Engineer: An arginine on a target loop sits between two acidic residues of the antibody. What surrounds it? The target is a DUF3592 domain-containing protein from Gammaproteobacteria: MLAIIFSSDAFAGYNANFDGKVKRVITYTYSTQILIEVENQPTSHPECTVFGLMVIDPDTPDNIRQLVLTRLMTAYATGEVVTIGYDNKGSCVNGRMKVFRVG

The starting antibody Fv, numbered sequentially along each chain, is: VH: QVQLVQSGAEVKKPGASVKVSCRASGYTFLKYFISWVRQAPGQGLEWMGWIDPETDETDYSQKLQGRVTMTTDTSTNTVYMELRTLQSDDTAVYYCARLVVLDPKGSGGLSLDVWGQGTTVTVSS VL: DVVMTQSPLSLPVTLGQPASISCRSSQSLVSRNGNNHVNWFQQGPGQSPRRLIYKASTRASGVPDRFSGSGSGTDFTLKISRVEAEDVGVYYCMQHKVRPGTFGGGTKVEIK

Here is the predicted structure of the unmutated complex.
Amino acid sequence: MLAIIFSSDAFAGYNANFDGKVKRVITYTYSTQILIEVENQPTSHPECTVFGLMVIDPDTPDNIRQLVLTRLMTAYATGEVVTIGYDNKGSCVNGRMKVFRVG
Amino acid sequence: QVQLVQSGAEVKKPGASVKVSCRASGYTFLKYFISWVRQAPGQGLEWMGWIDPETDETDYSQKLQGRVTMTTDTSTNTVYMELRTLQSDDTAVYYCARLVVLDPKGSGGLSLDVWGQGTTVTVSS
Amino acid sequence: DVVMTQSPLSLPVTLGQPASISCRSSQSLVSRNGNNHVNWFQQGPGQSPRRLIYKASTRASGVPDRFSGSGSGTDFTLKISRVEAEDVGVYYCMQHKVRPGTFGGGTKVEIK
């Protein structure tokens, strides 16, 4: 039997998608969080409890967070329908569902 | 030190509206949601909804959807709850409470760590 | 909605004796990381509620250690090891792991 040091892939990635137009993108001068509102976003979740805005995790590396913000701003400005990837089993920040994918 | 102070008692007739205030002090107002909970005479506690002062995001109980509006005034650190089209069964003590996330990096389980003193609203015909 | 069922509805106790209050949920309240998201509140006569216990077993700041919480999944218990006169009032369990937040019906503790 091979020794496996660690495998925990159910905790890290997204496993569900929905499509919608981006309705709000919020950034702050005092926090690295980015909050978004998207059409058709889930209104129930087994672990998360705050359903109005979704979150780009404030702990996302700066360069990656900037890429995601740029993608969101373009989608917002053009009215593009985007696919949002999220974890339908967990992955909450301050009670909000995390966004793992835009586009 | 964290304190929520609510407005005084109200007496209303059926069909009227009531607006209850909840003034927060002793903490950073924008960093916490405020939830409202009511208690009819001799009855238990009923969750009404919450508001996020940072985003104006709200979540209302299905029973009250369409009749309740929550707003904030960040200049005075105050949350307002307005209940319209009052009925006699809306007679209750209305509490505001600070809503907290128990595991901010984990599950989104919520709790109510500080409560206001309550505001009695009486709806009588 | 998650139904929170408390028992007993009324609990007359003798000063200095233990008291135990049960709360059952209609769904599991254990989160993915193993925490049980049950809250307990105490409401003295004519007073607003105060938080006693969160995450099933963690005492809130300033709560005497005669109060303890336990349980997992769907069955939860609040215990008072030695009831004191100031412990009279109504005790509520509550969950908001699953929207919407819901309360138990309450347990009235009185001195007999």
């Amino acid at each position: 039997m091979l020794a496996i040091i660690f495998s925990s892939d159910a905790f890290a990635g997204y496993n569900a998608n929905f499509d919608g137009k981006v309705k709000r993108v919020i950034t702050y001068t005092y926090s690295t969080q980015i909050l978004i509102e998207v059409e058709n976003q889930p209104t129930s979740h087994p672990e998360c409890t705050v359903f109005g805005l979704m979150v780009i995790d404030p702990d996302t590396p700066d360069n990656i967070r900037q890429l995601v913000l740029t993608r969101l701003m373009t989608a917002y400005a053009t009215g593009e329908v985007v696919t949002i990837g999220y974890d339908n089993k967990g992955s909450c920040v301050n009670g909000r569902m995390k966004v793992f994918r835009v586009g | 030190q964290v304190q929520l102070v609510q407005s005084g008692a109200e007496v209303k007739k059926p069909g009227a509206s009531v607006k209850v205030s909840c003034r927060a002090s002793g903490y950073t107002f924008l960093k916490y949601f405020i939830s409202w909970v009511r208690q009819a005479p001799g009855q238990g506690l009923e969750w009404m909804g919450w508001i996020d002062p940072e985003t104006d995001e709200t979540d209302y109980s299905q029973k009250l959807q369409g009749r309740v509006t929550m707003t904030t005034d960040t200049s005075t650190n105050t949350v307002y709850m307005e209940l319209r089209t009052l009925q006699s069964d809306d007679t209750a003590v209305y509490y505001c409470a600070r809503l907290v996330v128990l595991d901010p990096k984990g599950s989104g389980g919520l709790s109510l760590d500080v409560w206001g003193q309550g505001t009695t609203v009486t709806v009588s015909s | 909605d998650v139904v929170m069922t408390q028992s007993p509805l009324s609990l007359p106790v003798t000063l200095g004796q233990p008291a135990s209050i049960s709360c059952r949920s209609s769904q599991s309240l254990v989160s993915r990381n193993g925490n049980n998201h049950v809250n307990w509140f105490q409401q003295g006569p004519g007073q607003s509620p105060r938080r006693l216990i969160y995450k099933a077993s963690t005492r809130a700041s300033g709560v005497p250690d005669r109060f303890s919480g336990s349980g997992s999944g769907t069955d939860f218990t609040l215990k008072i090891s030695r009831v004191e006169a100031e412990d009279v009032g109504v005790y509520y369990c509550m969950q908001h792991k699953v929207r919407p937040g819901t309360f138990g019906g309450g347990t009235k503790v009185e001195i007999k």

Analyst: All structures and binding outcomes here are computational estimates, and none has been measured. That is target Arg96, salt-bridged to heavy Asp52 and Glu57. Nearby, heavy Phe33 and Trp50 rest against target Val50. The third heavy loop, CDR-H3, reaches target Glu47, Thr49, Asp59 and Asn94, while the light chain meets target Pro46, Glu47 and Asp87.

Engineer: What does asparagine in place of heavy Leu110 do?

Analyst: This CDR-H3 leucine lies against target Thr49. The predicted effect is strongly negative, and the starting design remains the current lead. No reliable complex emerges, but a polar amide may be a poor replacement for nonpolar packing.

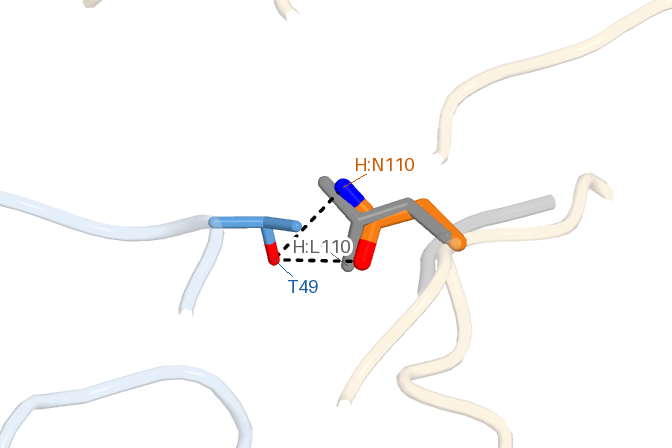
Asparagine (orange) in place of heavy Leu110 (gray), with target Thr49 (blue). Throughout, dashed lines are the polar contacts of just the one model drawn; the text counts only contacts that most of the models share.

Engineer: And lysine in place of heavy Leu30?

Analyst: The leucine, in CDR-H1, grazes target Tyr30. The substitution is predicted to diminish binding. Lysine makes the same faint contact, so the contacts don't explain the loss.

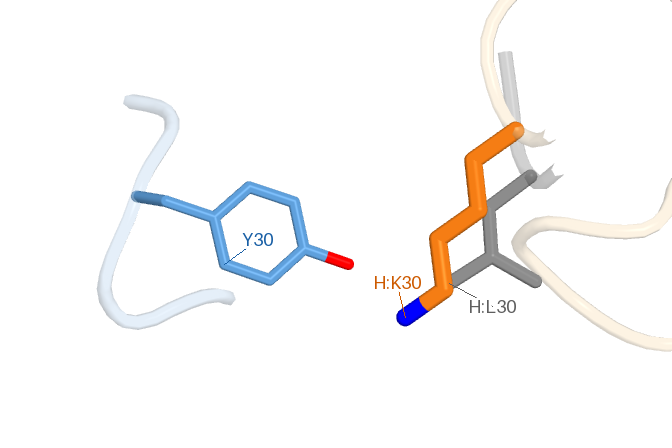
Lysine in place of heavy Leu30, with target Tyr30.

Engineer: Suppose the heavy chain takes proline in place of Glu54, serine in place of Thr55, valine in place of Gly106 and methionine in place of Leu112.

Analyst: In CDR-H2, Glu54 leans on target Tyr28 and hydrogen-bonds to target Tyr30, while Thr55 meets target Leu53. In CDR-H3, Gly106 brushes target Cys92 and Leu112 has no lasting contact. The predicted effect is negative. Proline loses the Tyr30 bond, and serine trades Leu53 packing for a backbone bond to target Arg24. Heavy Leu30 settles against target Tyr30, but heavy Leu110 stops packing against target Thr49. No single substitution can be blamed.

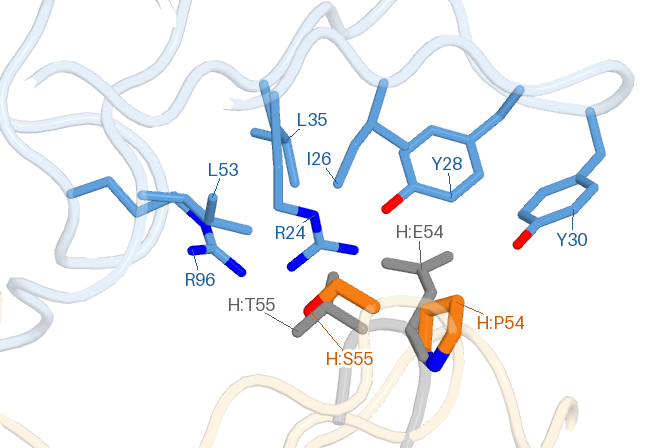
Serine in place of heavy Thr55 and proline in place of heavy Glu54, with target Arg24, Tyr28, Tyr30 and Leu53.

Engineer: How about histidine in place of heavy Tyr32, leucine in place of heavy Glu54, alanine in place of heavy Val101 and alanine in place of light Gly101?

Analyst: Glu54 engages both target tyrosines, Val101 sits against target Asn94, and the other two lack steady contacts. This candidate is predicted to diminish binding. The Tyr28 and Asn94 packing survives, and heavy Gly106 gains a backbone bond with target Cys92. The Tyr30 bond disappears again, which may contribute.

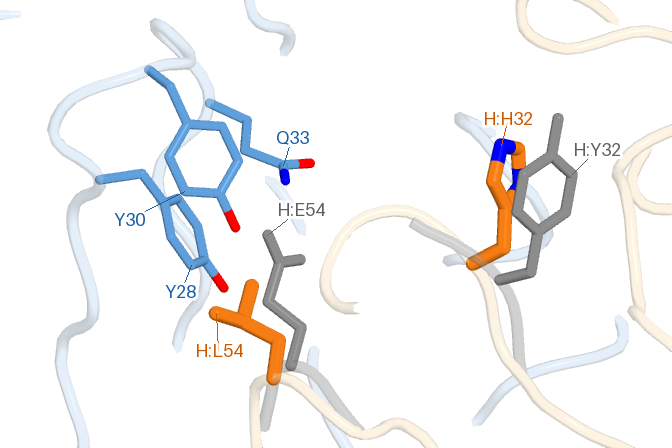
Leucine in place of heavy Glu54 and histidine in place of heavy Tyr32, with target Tyr28, Tyr30 and Gln33.

Engineer: What about leucine in place of heavy Glu54 alone?

Analyst: That isolates the residue touching target Tyr28 and Tyr30, and the predicted effect is negative. Leucine still covers Tyr28, and heavy Leu110 adds contact with target Val50. Leucine's side chain cannot accept a hydrogen bond from Tyr30, which is the likely cost.

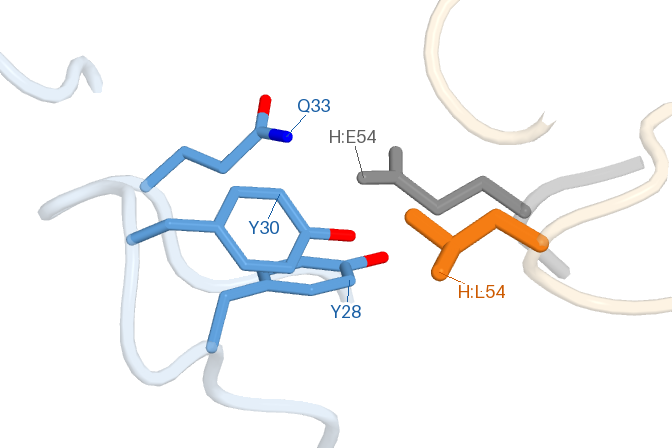
Leucine in place of heavy Glu54, with target Tyr28, Tyr30 and Gln33.

Engineer: And glutamate in place of heavy Val101?

Analyst: Valine nestles against target Asn94. Glutamate is predicted to diminish binding sharply, leaving no dependable pose. Putting a charge into a close-packed spot probably costs too much in lost hydration.

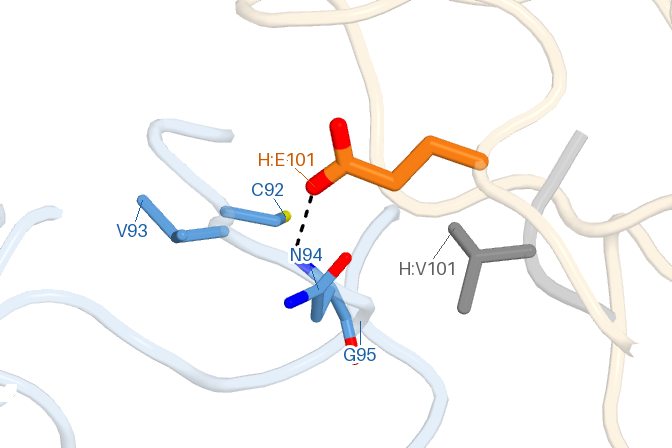
Glutamate in place of heavy Val101, with target Cys92, Val93, Asn94 and Gly95.

Engineer: What happens with arginine in place of heavy Gly106?

Analyst: Glycine only skims target Cys92. The predicted effect is negative. Arginine skims it too, so the contacts offer no reason, though the loop may prefer glycine's flexibility.

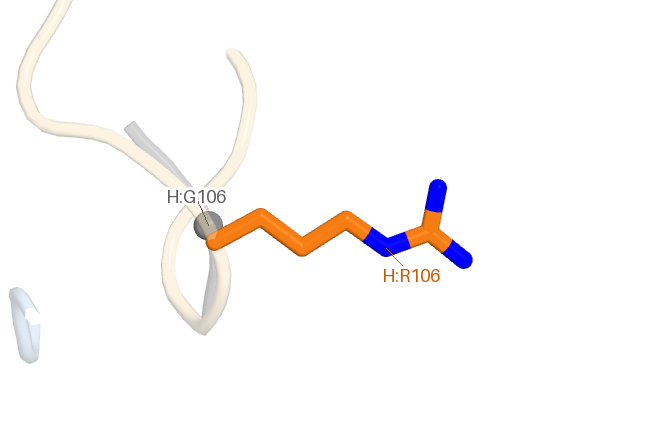
Arginine in place of heavy Gly106, with no target residue close enough to draw.

Engineer: Next door, what about tyrosine in place of heavy Ser107?

Analyst: Serine lightly touches target Glu47. Tyrosine is predicted to diminish binding. It merely brushes target Glu47 and Cys92, while heavy Gly106 gains a backbone bond with Cys92. The ring apparently finds little to rest on, but the cause of the loss is unclear.

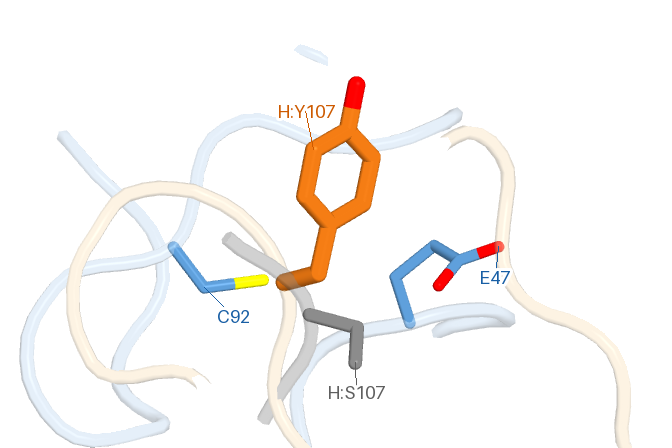
Tyrosine in place of heavy Ser107, with target Glu47 and Cys92.

Engineer: And methionine in place of heavy Phe33?

Analyst: This CDR-H1 ring rests on target Val50. The predicted effect is positive, and this candidate becomes the current lead. Methionine keeps that contact, and its flexible, nonpolar chain may fit the branched valine more comfortably.

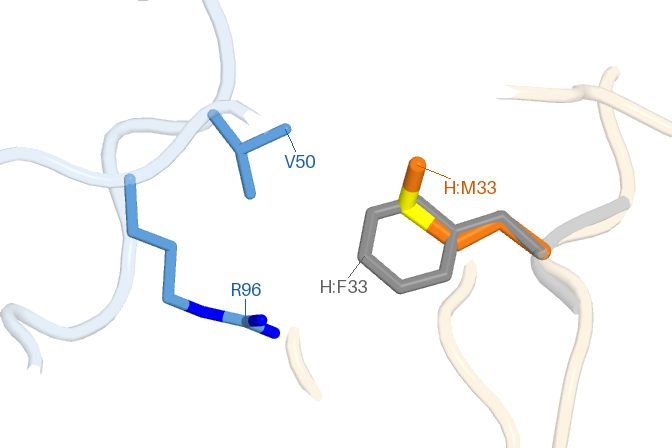
Methionine in place of heavy Phe33, with target Val50 and Arg96.

Engineer: What about phenylalanine in place of heavy Met33, serine in place of heavy Thr55, aspartate in place of light Ser31 and glutamine in place of light Asn33?

Analyst: Met33 contacts target Val50, and Thr55 target Leu53. In CDR-L1, Ser31 grazes target Glu47 and Asn33 has no regular partner. The combination is predicted to boost binding and becomes the current lead, so methionine is dropped.

Phenylalanine keeps the Val50 contact, serine sits loosely near Leu53, and heavy Glu54 gains packing against target Tyr30. Glutamine brushes Glu47, aspartate brings a like charge near it, and light Arg32 loses its salt bridge to target Asp87. The smaller serine may let Glu54 settle, but the credit cannot be assigned.

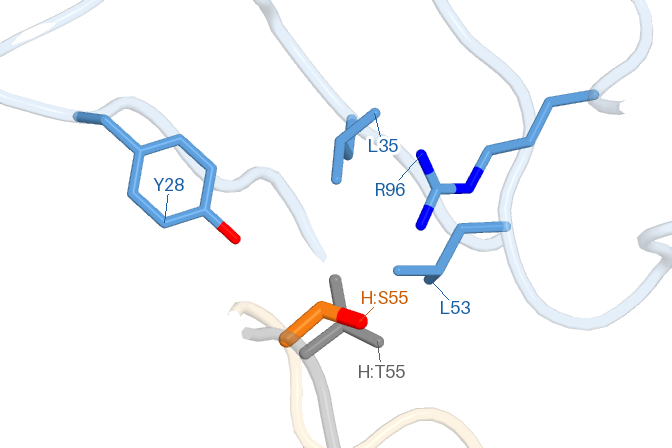
Serine in place of heavy Thr55, with target Tyr28, Leu35, Leu53 and Arg96.

Engineer: Now take leucine in place of heavy Glu54, threonine in place of heavy Ser55, lysine in place of heavy Pro104 and lysine in place of light Gln33.

Analyst: Glu54 now hydrogen-bonds to target Tyr28, Tyr30 and Gln33, and Pro104 shares a backbone bond with target Asn94. The other two make only glancing contacts. The predicted effect is strongly negative. Leucine retains just Tyr28 packing, and light Lys33 has no steady contact. Threonine regains target Leu53, the Asn94 bond persists, and heavy Lys105 adds a salt bridge to target Asp57. Losing the glutamate's network plausibly contributes, given leucine's result alone.

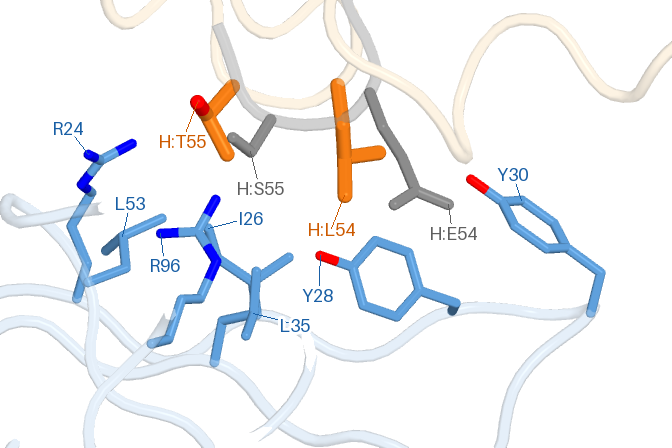
Threonine in place of heavy Ser55 and leucine in place of heavy Glu54, with target Tyr28, Tyr30 and Leu53.

Engineer: What does histidine in place of heavy Tyr32 do by itself?

Analyst: This CDR-H1 tyrosine has no persistent target contact. The substitution is predicted to boost binding and joins the current lead. Histidine has no such contact either, so any benefit is presumably indirect. Its earlier appearance in a losing group said little about its own effect.

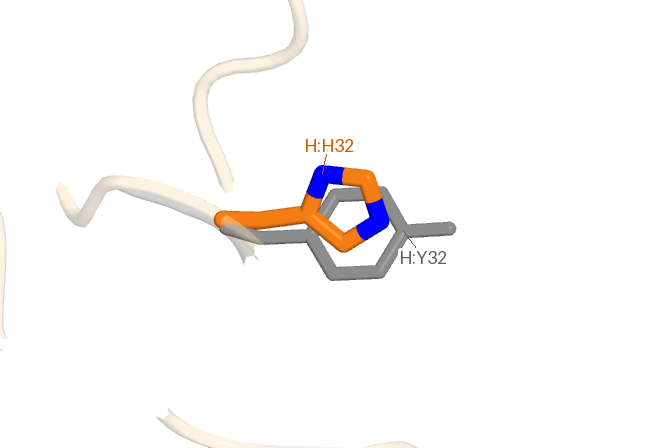
Histidine in place of heavy Tyr32, with no target residue close enough to draw.

Engineer: How about leucine in place of heavy Asp52, glutamine in place of heavy Ser55, alanine in place of heavy Gly108 and tyrosine in place of light Lys97?

Analyst: In the current lead, Asp52 pairs with target Arg96, and Ser55's backbone bonds to target Arg24. Gly108's backbone bonds to target Glu47 and Thr49, and Lys97 bonds to target Pro46's backbone. This candidate is predicted to diminish binding greatly.

Alanine and tyrosine preserve their predecessors' bonds, and new contacts appear, including glutamine's with target Tyr28, Leu35 and Leu53. However, leucine forfeits the Arg96 salt bridge, heavy Glu54 loses its bond to Tyr28, and light Arg32 loses one to target Lys89. Depriving Arg96 of a countercharge is a plausible cause, though it is not isolated.

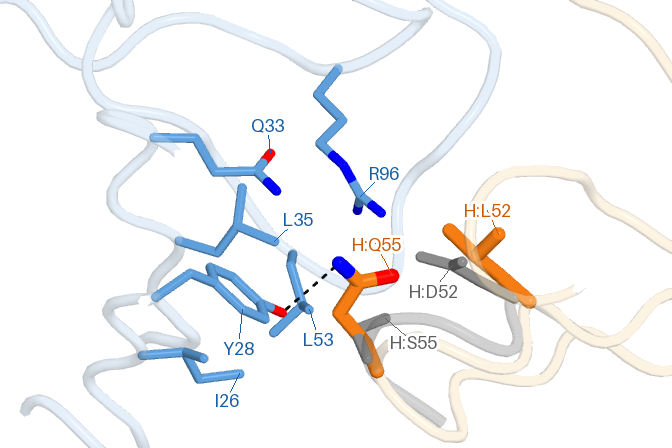
Glutamine in place of heavy Ser55 and leucine in place of heavy Asp52, with target Tyr28, Leu35, Leu53 and Arg96.

Engineer: And tyrosine in place of heavy Leu30?

Analyst: Leucine still just reaches target Tyr30. The predicted effect is roughly neutral, so the current lead stands. The new ring packs against that target tyrosine, but heavy Ser55 loses its bond to target Arg24, perhaps cancelling the gain.

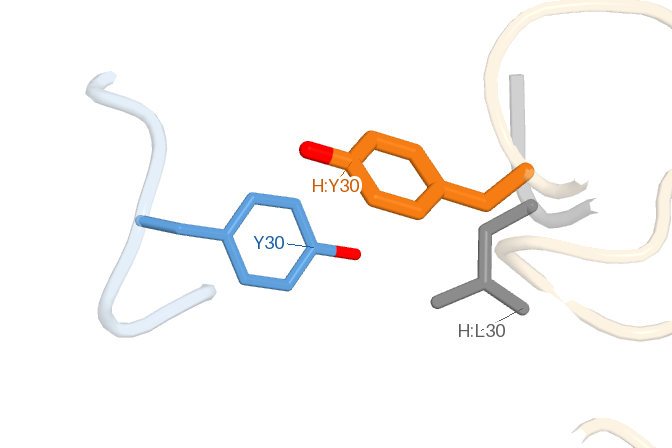
Tyrosine in place of heavy Leu30, with target Tyr30.

Engineer: What about asparagine in place of light Asp31?

Analyst: Aspartate sits near target Glu47, another negative charge. Asparagine is predicted to diminish binding. It grazes Glu47, and heavy Ser107 gains a bond to that residue's backbone. These contacts don't explain the result, which cautions against assuming that removing an apparent repulsion helps.

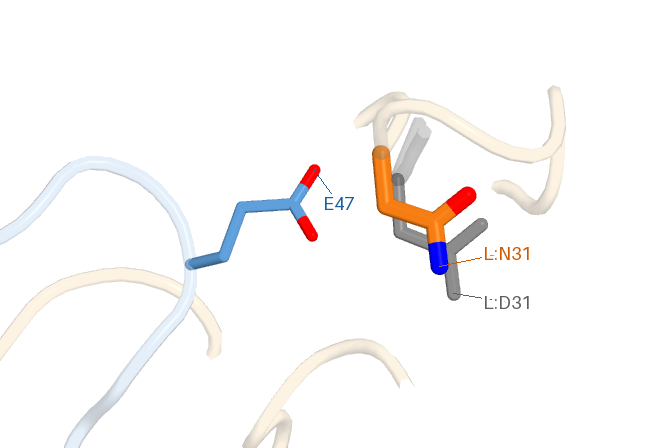
Asparagine in place of light Asp31, with target Glu47.

Engineer: And leucine in place of heavy Gly108?

Analyst: Glycine holds target Glu47 and Thr49 through its backbone. The predicted effect is severely negative, and the antibody cannot be placed reliably. Such a close backbone approach probably leaves no room for a bulky side chain.

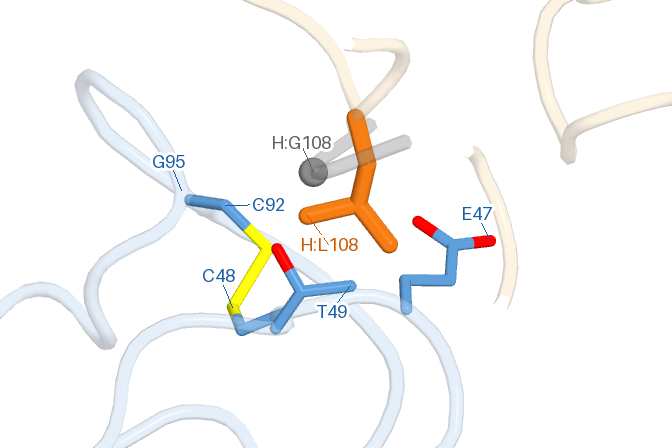
Leucine in place of heavy Gly108, with target Glu47, Cys48, Thr49, Cys92 and Gly95.

Engineer: Suppose the heavy chain takes isoleucine in place of Leu30, aspartate in place of Glu54, phenylalanine in place of Ser55 and phenylalanine in place of Ser107.

Analyst: Leu30 and Ser107 brush target Tyr30 and Glu47, respectively. Glu54 bonds to target Tyr28, Tyr30 and Gln33, and Ser55 to target Arg24. Together the substitutions are predicted to diminish binding greatly, with no trustworthy structure to inspect. Aspartate may be too short and the rings too large, but neither possibility is isolated.

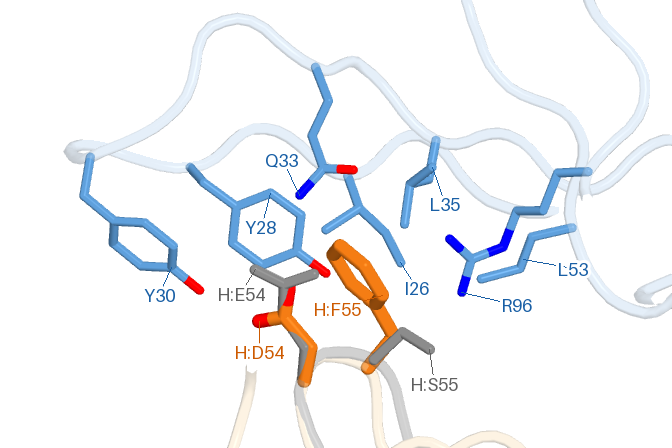
Phenylalanine in place of heavy Ser55 and aspartate in place of heavy Glu54, laid onto the earlier design's pose, with target Tyr28, Tyr30, Gln33 and Leu53.

Engineer: Which design comes out best overall?

Analyst: It carries heavy His32 and Ser55 with light Asp31 and Gln33. Its interface is modelled with confidence, and together these substitutions are predicted to boost binding greatly over the start: VH: QVQLVQSGAEVKKPGASVKVSCRASGYTFLKHFISWVRQAPGQGLEWMGWIDPESDETDYSQKLQGRVTMTTDTSTNTVYMELRTLQSDDTAVYYCARLVVLDPKGSGGLSLDVWGQGTTVTVSS VL: DVVMTQSPLSLPVTLGQPASISCRSSQSLVDRQGNNHVNWFQQGPGQSPRRLIYKASTRASGVPDRFSGSGSGTDFTLKISRVEAEDVGVYYCMQHKVRPGTFGGGTKVEIK

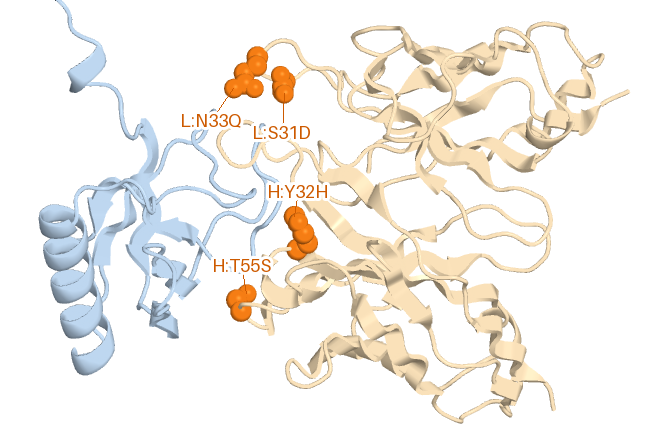
The final complex, with the target pale blue, the binder pale orange and side chains that differ from the start as orange spheres.

Engineer: So what does this target want from a binder?

Analyst: The predictions favor an acidic CDR-H2, with heavy Asp52 and Glu57 around target Arg96 and heavy Glu54 bonding to target Tyr28, Tyr30 and Gln33. They favor nonpolar side chains nearby: phenylalanine or methionine at heavy 33 with heavy Trp50 on target Val50, heavy Val101 on target Asn94, and heavy Leu110 on target Thr49. CDR-H3 also holds on through the backbones of Pro104 and Gly108 and a salt bridge from Lys105 to target Asp59. Light Arg32, Lys97 and Arg99 meet target Glu47, Pro46 and Phe51, respectively.

Heavy His32 and light Asp31 are favored for reasons the contacts leave open, while heavy Ser55 is supported only as part of a group. The predictions argue against bulk at heavy 106 to 108, a negative charge at heavy 101, a polar amide at heavy 110, and trading the CDR-H2 acids for nonpolar residues.